Engineer: The target is a glutaredoxin domain-containing protein from Fabaceae: MAASYARLTVTALVLIALAPTFLQSSASVSASSVGKFVDETINSHKIVIFSKTYCPYCRRAKALFKELNQIPHVVELDEREDGSQIQEILINIVGKRTVPQVFVNGQHLGGSDDTAAYYESRHLHKLLGIKEEHRDDL

The starting design is a 67-residue minibinder: QRRRGYEDLEEFLREMRRYYRRLARRRGLNGDEEAFDNEEEFERFMDDEDFKEAYKEFLRRYRRRRQ

The two are predicted to dock like this:
Amino acid sequence: MAASYARLTVTALVLIALAPTFLQSSASVSASSVGKFVDETINSHKIVIFSKTYCPYCRRAKALFKELNQIPHVVELDEREDGSQIQEILINIVGKRTVPQVFVNGQHLGGSDDTAAYYESRHLHKLLGIKEEHRDDL
Amino acid sequence: QRRRGYEDLEEFLREMRRYYRRLARRRGLNGDEEAFDNEEEFERFMDDEDFKEAYKEFLRRYRRRRQ
């Protein structure tokens, strides 16, 4: 049956084009030396802020942790030769180019406004284990 | 009791927008002072070399005034 050959050819072409792209994208991003640095940094510290020294929103985020007597691990992208590459990796992880990008216990909190919202709702306190509520639970 | 970074940020941004507005008028740029409404706007404006230089100058003056 001659009509069957044409349909098979088209179907196989589409499937081949999609499958390789899907598999390689995820592995390549996480395996890069800069990607490894970002992943290890996020998972090795209680509080991580990807920051730029001149950014007022980054200063606000840092100040919020200081109010809680917490010392974040800060990566200043504007002081690093690989800073632009780190930002590209962050786009792949959190979908945003902006600084700050804040992580607590390996969890992405977001930027400056997101961090402030967690602070105001006291969810940040809970994530950090800073509670008088622990006392009130009795 | 203490100055919150939250209030200091808003005051800082207000002063920065005022400075940018004057600079933009002198150069015939957009004078609508939408700059720095959020992190995304800030990053876009920092891609402009003229703005980046103006921001550095603003920072120097702002820091001196507070000390």

Where do they meet?

Analyst: The binder's first and third helices lie around the target's Tyr54, Cys55, Pro56 and Tyr57, reaching Arg60 on one side and Lys52, Thr98 and Ser112 on the other. All structures here are models, and every effect on binding is predicted by scoring them, with nothing measured.

Engineer: Each round alters the parent sequence, the best binder so far. What does Phe42→Tyr + Tyr55→Phe do?

Analyst: The calculation disfavors it. Binder Phe42 lies against target residues 54 to 57, while binder Tyr55 hydrogen-bonds to the target's Tyr54 backbone. The pair adds a hydroxyl to a packed ring and removes another that can donate a bond. Either could hurt, but the variant has no reliable pose to inspect.

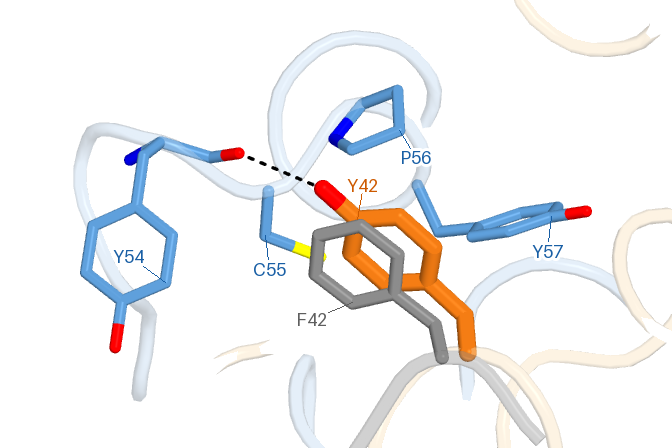
Phe42→Tyr beside target Tyr54 to Tyr57, with the old side chain gray, the new one orange and target residues blue. Each close-up shows one of several predicted models, with close polar atoms joined by dashes; a bond that most other predictions lack is treated as absent in the text.

Engineer: And Gly5→Leu + Glu39→Asp?

Analyst: That is far inferior by the score. Binder Gly5 only grazes target Arg60 and Ala63. Binder Glu39 touches target Tyr57, Thr98 and Ser112, bonding to the Ser112 backbone. Leucine adds bulk and aspartate shortens the reach, but with placement uncertain, I can't separate their effects.

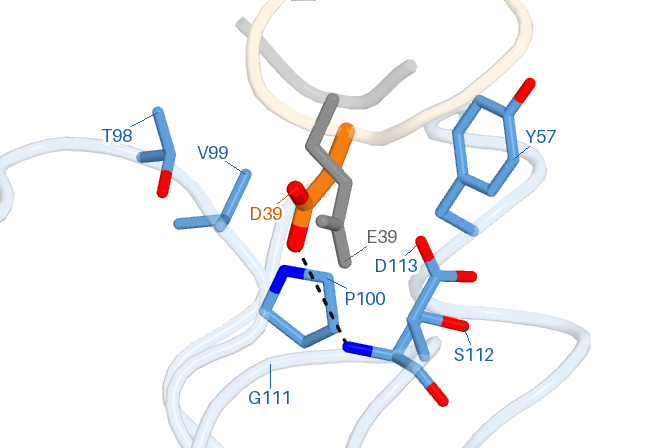
Glu39→Asp near target Tyr57, Thr98, Ser112 and Asp113.

Engineer: What about Glu40→Thr + Arg63→Ile?

Analyst: The score is essentially unchanged, so the parent sequence stays. Binder position 40 largely withdraws from target Thr98, isoleucine removes a positive charge near target Arg59, and binder Glu43 gains a hydrogen bond to target Gln87. These effects may be small or may cancel.

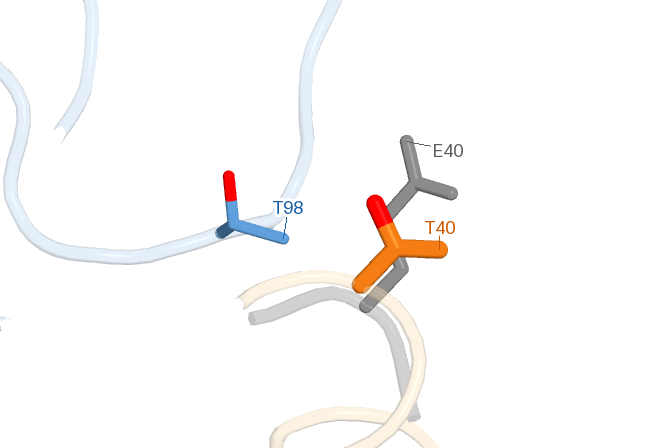
Glu40→Thr beside target Thr98.

Engineer: How does Arg2→His + Leu13→Ala + Glu39→Gln fare?

Analyst: It is disfavored by the calculation, with no dependable pose. Binder Arg2 has no lasting contact, but Leu13 and Glu39 both touch target Tyr57. Alanine removes hydrophobic surface there, which may outweigh any relief from neutralizing Glu39 near target Asp113.

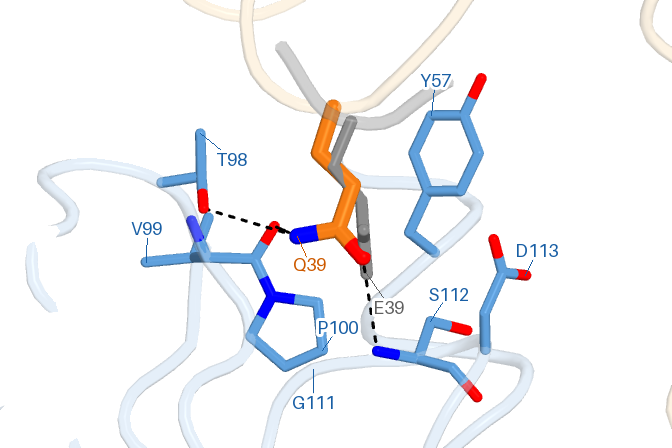
Glu39→Gln near target Tyr57, Ser112 and Asp113.

Engineer: Take Leu9→Tyr + Phe12→Trp + Leu59→Gln.

Analyst: By the score, it is inferior. Binder Leu9 rests against target Pro56, Tyr57 and Arg60, Phe12 meets Pro56, and Leu59 skims target Tyr54 and Arg59. Two larger side chains might crowd Pro56, though the variant's position is unresolved.

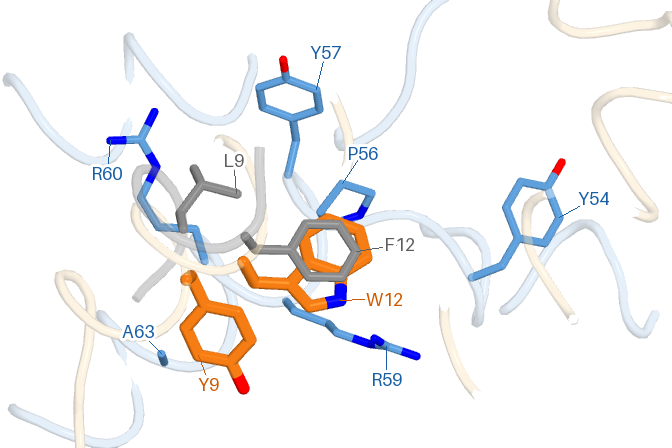
Leu9→Tyr + Phe12→Trp laid onto the earlier pose, near target Pro56, Tyr57 and Arg60.

Engineer: What follows from Phe36→Tyr + Glu40→Arg?

Analyst: The calculation disfavors the pair and cannot place it reliably. Binder Phe36 bonds to target Tyr57 through its backbone, which tyrosine could also do. Arginine reverses the binder's charge beside target Thr98, close to Lys96 and Arg97, so repulsion is possible.

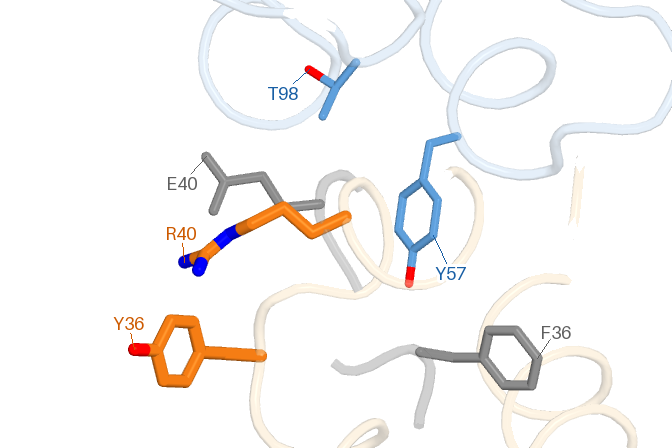
Phe36→Tyr + Glu40→Arg with target Tyr57 and Thr98.

Engineer: And Phe12→Ala + Asp37→Trp?

Analyst: This is inferior by the score. Alanine removes the binder ring touching target Pro56, while tryptophan adds bulk where binder Asp37 just brushes target Tyr57. Without a settled pose, lost packing and crowding both remain plausible.

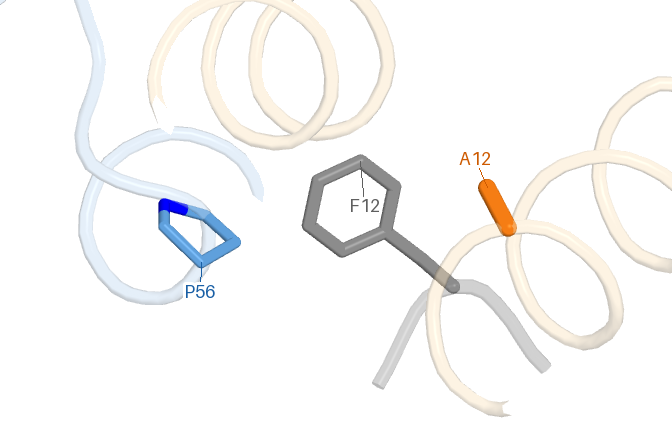
Phe12→Ala laid onto the earlier pose, beside target Pro56.

Engineer: What about Arg2→His + Phe12→Tyr?

Analyst: The calculation disfavors it, and placement is uncertain. Binder Arg2 lacks a stable contact, so suspicion falls on the hydroxyl added near target Pro56. Tryptophan, alanine and tyrosine at 12 all appear in losing variants, suggesting phenylalanine suits this pose, though none is tested alone.

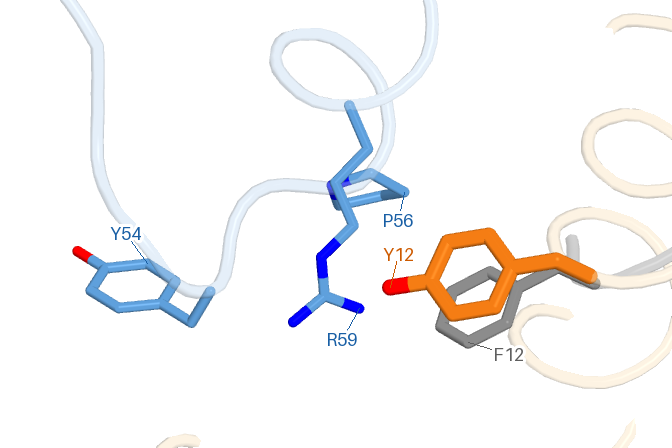
Phe12→Tyr laid onto the earlier pose, near target Tyr54, Pro56 and Arg59.

Engineer: How about Glu43→Asp + Met46→Phe?

Analyst: It comes out inferior by the score, without a trustworthy pose. Binder Glu43 forms a salt bridge with target Lys52 and touches Thr98, which a shorter acid may struggle to do. Phenylalanine also puts a rigid ring where flexible Met46 meets target Tyr54.

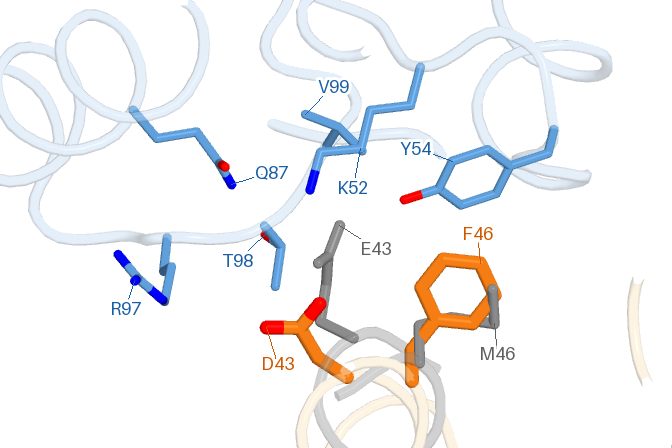
Glu43→Asp + Met46→Phe laid onto the earlier pose, near target Lys52, Tyr54 and Thr98.

Engineer: What does Gly5→Arg + Met46→Gln do?

Analyst: The calculation favors it, and it becomes the parent sequence. Binder Arg5 forms a salt bridge with target Glu67, which glycine cannot. Where methionine simply leaned on target Tyr54, binder Gln46 hydrogen-bonds to target Lys52, Tyr54, Gln87 and the Arg97 backbone, partly through its own backbone. An amide both donates and accepts bonds, which may suit this polar patch, but either substitution could drive the gain.

The pose also shifts. Binder Tyr20 now meets target Pro56 and bonds to the Tyr54 backbone, binder Leu13 moves from target Tyr57 to Arg60, and binder Phe12 leaves Pro56.

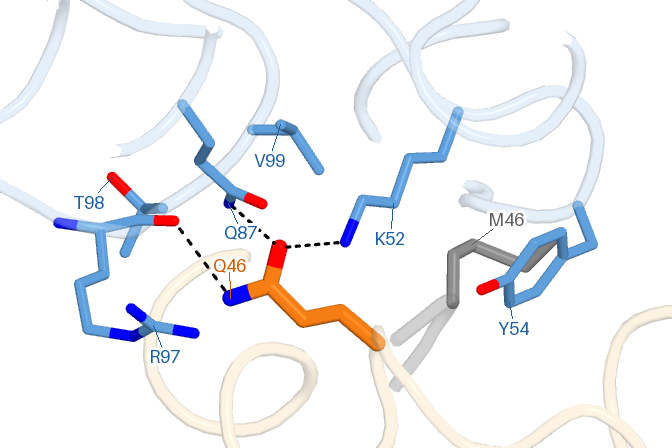
Met46→Gln with the old binder laid onto the new pose, near target Lys52, Tyr54, Gln87 and Arg97.

Engineer: Then Asn38→Tyr + Gln46→Tyr?

Analyst: That is strongly disfavored by the calculation, with no clear pose. Binder Asn38 bonds through its backbone to target Tyr57, and Gln46 holds its polar network. A bulky ring probably cannot reproduce the amide's bonds, though tyrosine at 38 could also disturb the binder's loop.

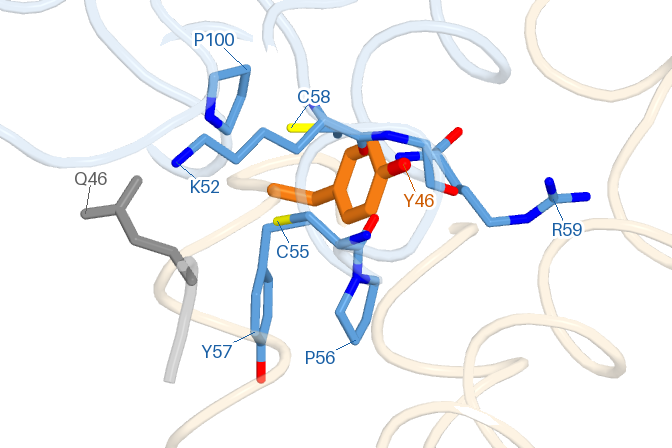
Gln46→Tyr laid onto the earlier pose, with target Lys52, Thr53 and Cys55 among the residues drawn.

Engineer: And Tyr20→Asn + Phe42→Tyr?

Analyst: By the score it is far inferior, and its placement is unreliable. Asparagine is probably too short to keep binder Tyr20's contacts with target Tyr54 and Pro56. Binder Phe42 lies on target Tyr54, Cys55 and Pro56, and this second loss involving tyrosine there hints that a hydroxyl fits poorly.

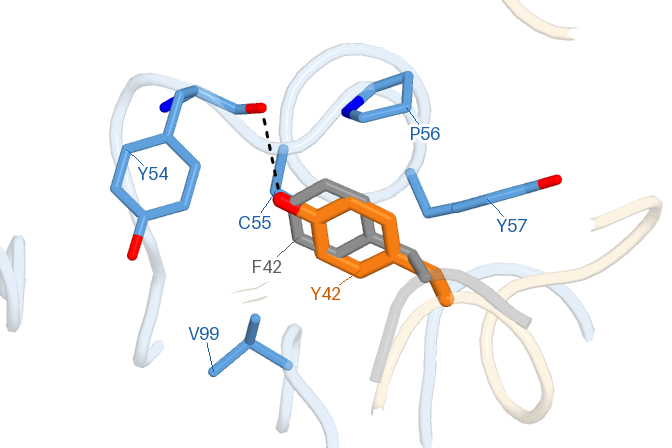
Phe42→Tyr near target Tyr54, Cys55, Pro56 and Tyr57.

Engineer: What about Arg4→Ser + Lys56→Phe?

Analyst: The pair is superior by the score and is carried forward. Binder position 4 has no lasting contact either way. Binder Lys56 has none either, but Phe56 settles against target Tyr54, and that aromatic contact plausibly helps. Binder Tyr6 also gains target Glu120, Leu9 gains target Leu64, and Glu40 forms a salt bridge with target Lys96. Binder residues 20, 37 and 38 lose hydrogen bonds.

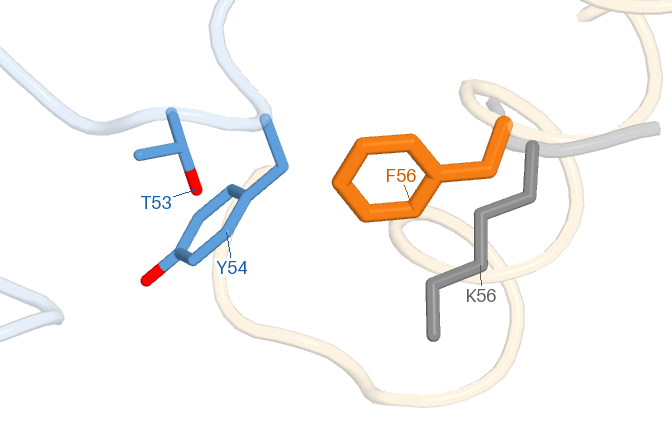
Lys56→Phe with the old binder laid onto the new pose, beside target Thr53 and Tyr54.

Engineer: How does Asp37→Ala + Leu59→Glu + Arg61→Glu compare?

Analyst: The calculation disfavors it. Binder residues 37 and 59 go from glancing contacts to a backbone bond with target Tyr57 and a salt bridge with target Arg59, respectively, while 61 stays clear. However, binder Tyr6 loses target Tyr119 and Glu120, and Leu9 loses target Ala63. The new polar contacts may not repay that lost packing.

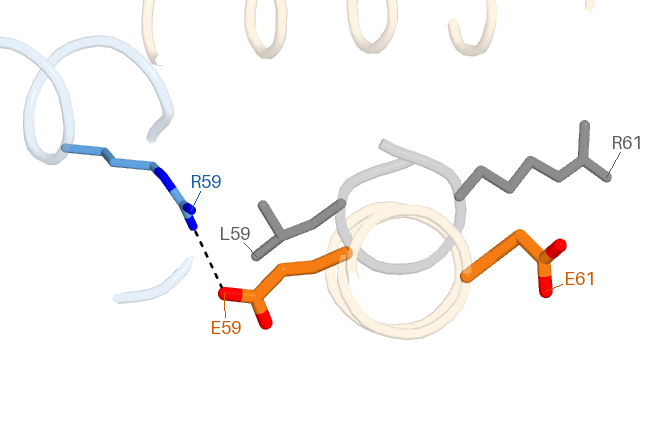
Leu59→Glu + Arg61→Glu with target Arg59.

Engineer: And Glu39→Asp + Tyr62→Trp?

Analyst: This is favored by the calculation, giving a new parent sequence. Binder Asp39 keeps target Tyr57 and the Ser112 backbone bond, trades Gly111 for Pro100, and loses the Asp113 backbone bond while staying near that acid. Binder position 62 makes no consistent contact before or after, and binder Met16 gains target Tyr57. The cause is unclear, but aspartate's earlier loss evidently depended on its partner, Gly5→Leu, or on that parent sequence.

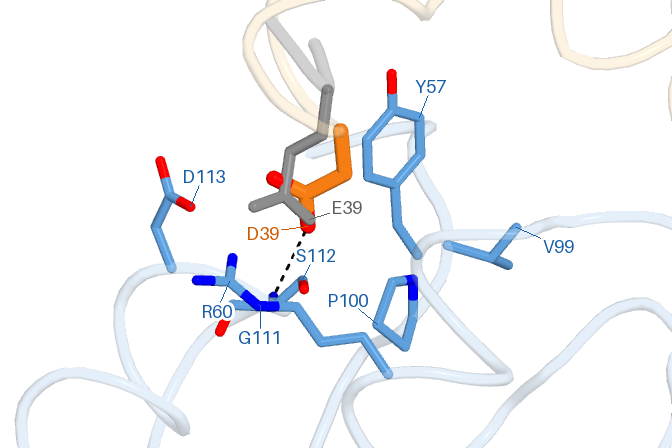
Glu39→Asp near target Tyr57, Pro100, Ser112 and Asp113.

Engineer: What about Asp8→Glu + Arg27→Lys + Glu41→Gln?

Analyst: The score rates it superior, so all three are kept. None of these binder positions contacts the target consistently, before or after, and binder Glu43 loses a salt bridge with target Arg97. The contacts don't explain the gain.

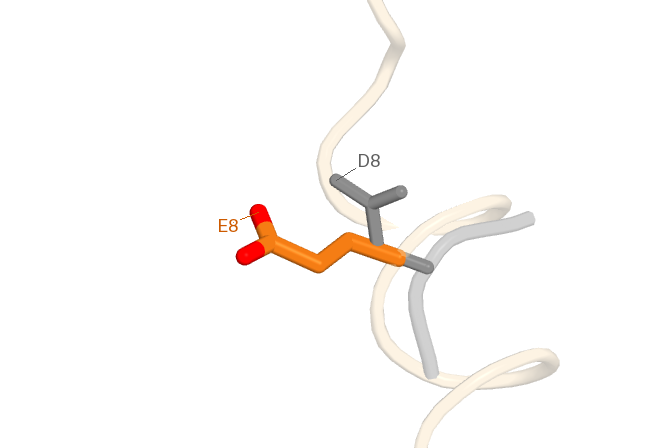
Asp8→Glu, with no target residue close enough to draw.

Engineer: Take Phe36→Asp + Asp39→Ser.

Analyst: The calculation disfavors it heavily. Binder position 36 loses its backbone bond to target Tyr57. Ser39 touches only target Thr98, giving up Tyr57, Pro100 and Ser112. Binder Leu13 gains target Pro56 and Tyr57, and Glu10 pairs with target Arg60, but apparently neither compensates.

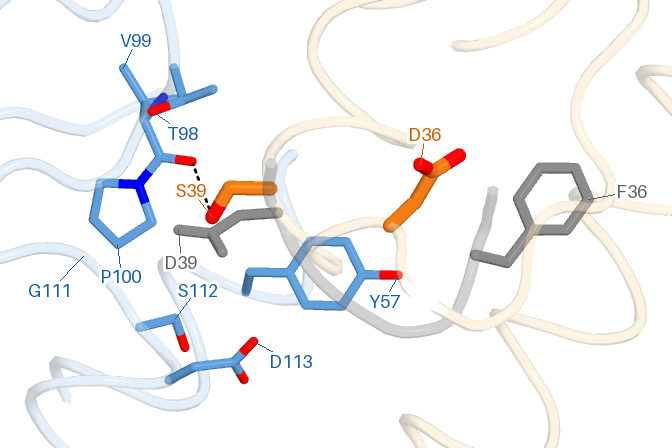
Phe36→Asp + Asp39→Ser near target Tyr57, Thr98, Pro100 and Ser112.

Engineer: And Tyr20→Asp + Asp39→Gln + Gln46→Lys?

Analyst: It is far inferior by the score, with no credible pose. The binder loses its ring against target Pro56, its acid at target Ser112, and the amide now bonding to the target's Arg97 and Val99 backbone. Lysine also brings positive charge near target Lys52 and Arg97. Any of these could contribute.

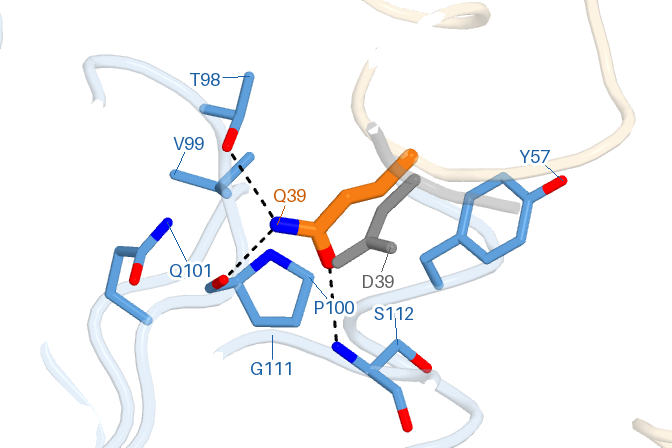
Asp39→Gln near target Tyr57, Pro100 and Ser112.

Engineer: Which design is best overall?

Analyst: The one completed by Asp8→Glu + Arg27→Lys + Glu41→Gln: QRRSRYEELEEFLREMRRYYRRLARRKGLNGDEEAFDNDEQFERFQDDEDFKEAYFEFLRRWRRRRQ

It also carries Arg4→Ser, Gly5→Arg, Glu39→Asp, Met46→Gln, Lys56→Phe and Tyr62→Trp. It is far superior to the start by the score, and its predicted interface is confident.

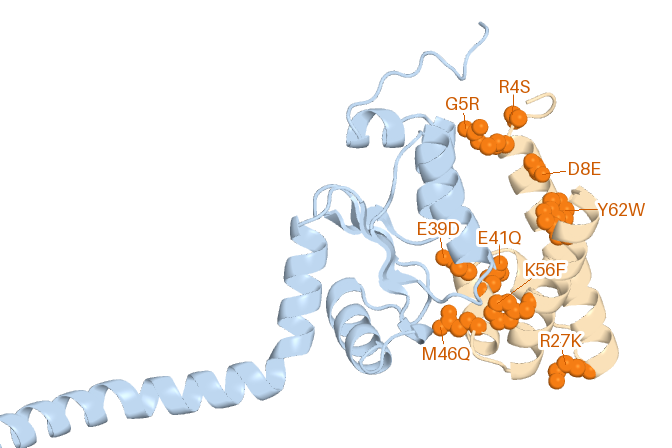
The final complex, target pale blue and binder pale orange, with side chains that differ from the start as orange spheres.

Engineer: So what does this target want from a binder?

Analyst: The predictions favor aromatic and hydrophobic cover over the target's Tyr54 to Tyr57, supplied by binder Met16, Tyr20, Phe42, Tyr55 and Phe56, with Phe36's backbone bonding to Tyr57. Binder Tyr6, Leu9, Phe12 and Leu13 extend that packing along the target helix from Arg59 to Glu67.

Around this core they favor matched polar groups: binder Arg5 for target Glu67, binder Glu40 and Asp47 for target Lys96 and Lys52, an amide at 46 for the backbone of target Arg97 and Val99, and an acid at 39 for the Ser112 backbone, despite nearby Asp113.

They disfavor variants with tyrosine at binder position 42, small polar residues at 20, rings or lysine at 46, or serine or glutamine at 39, and one that gains a salt bridge while losing packing. Since every substitution comes with others, these preferences remain inferences from combinations.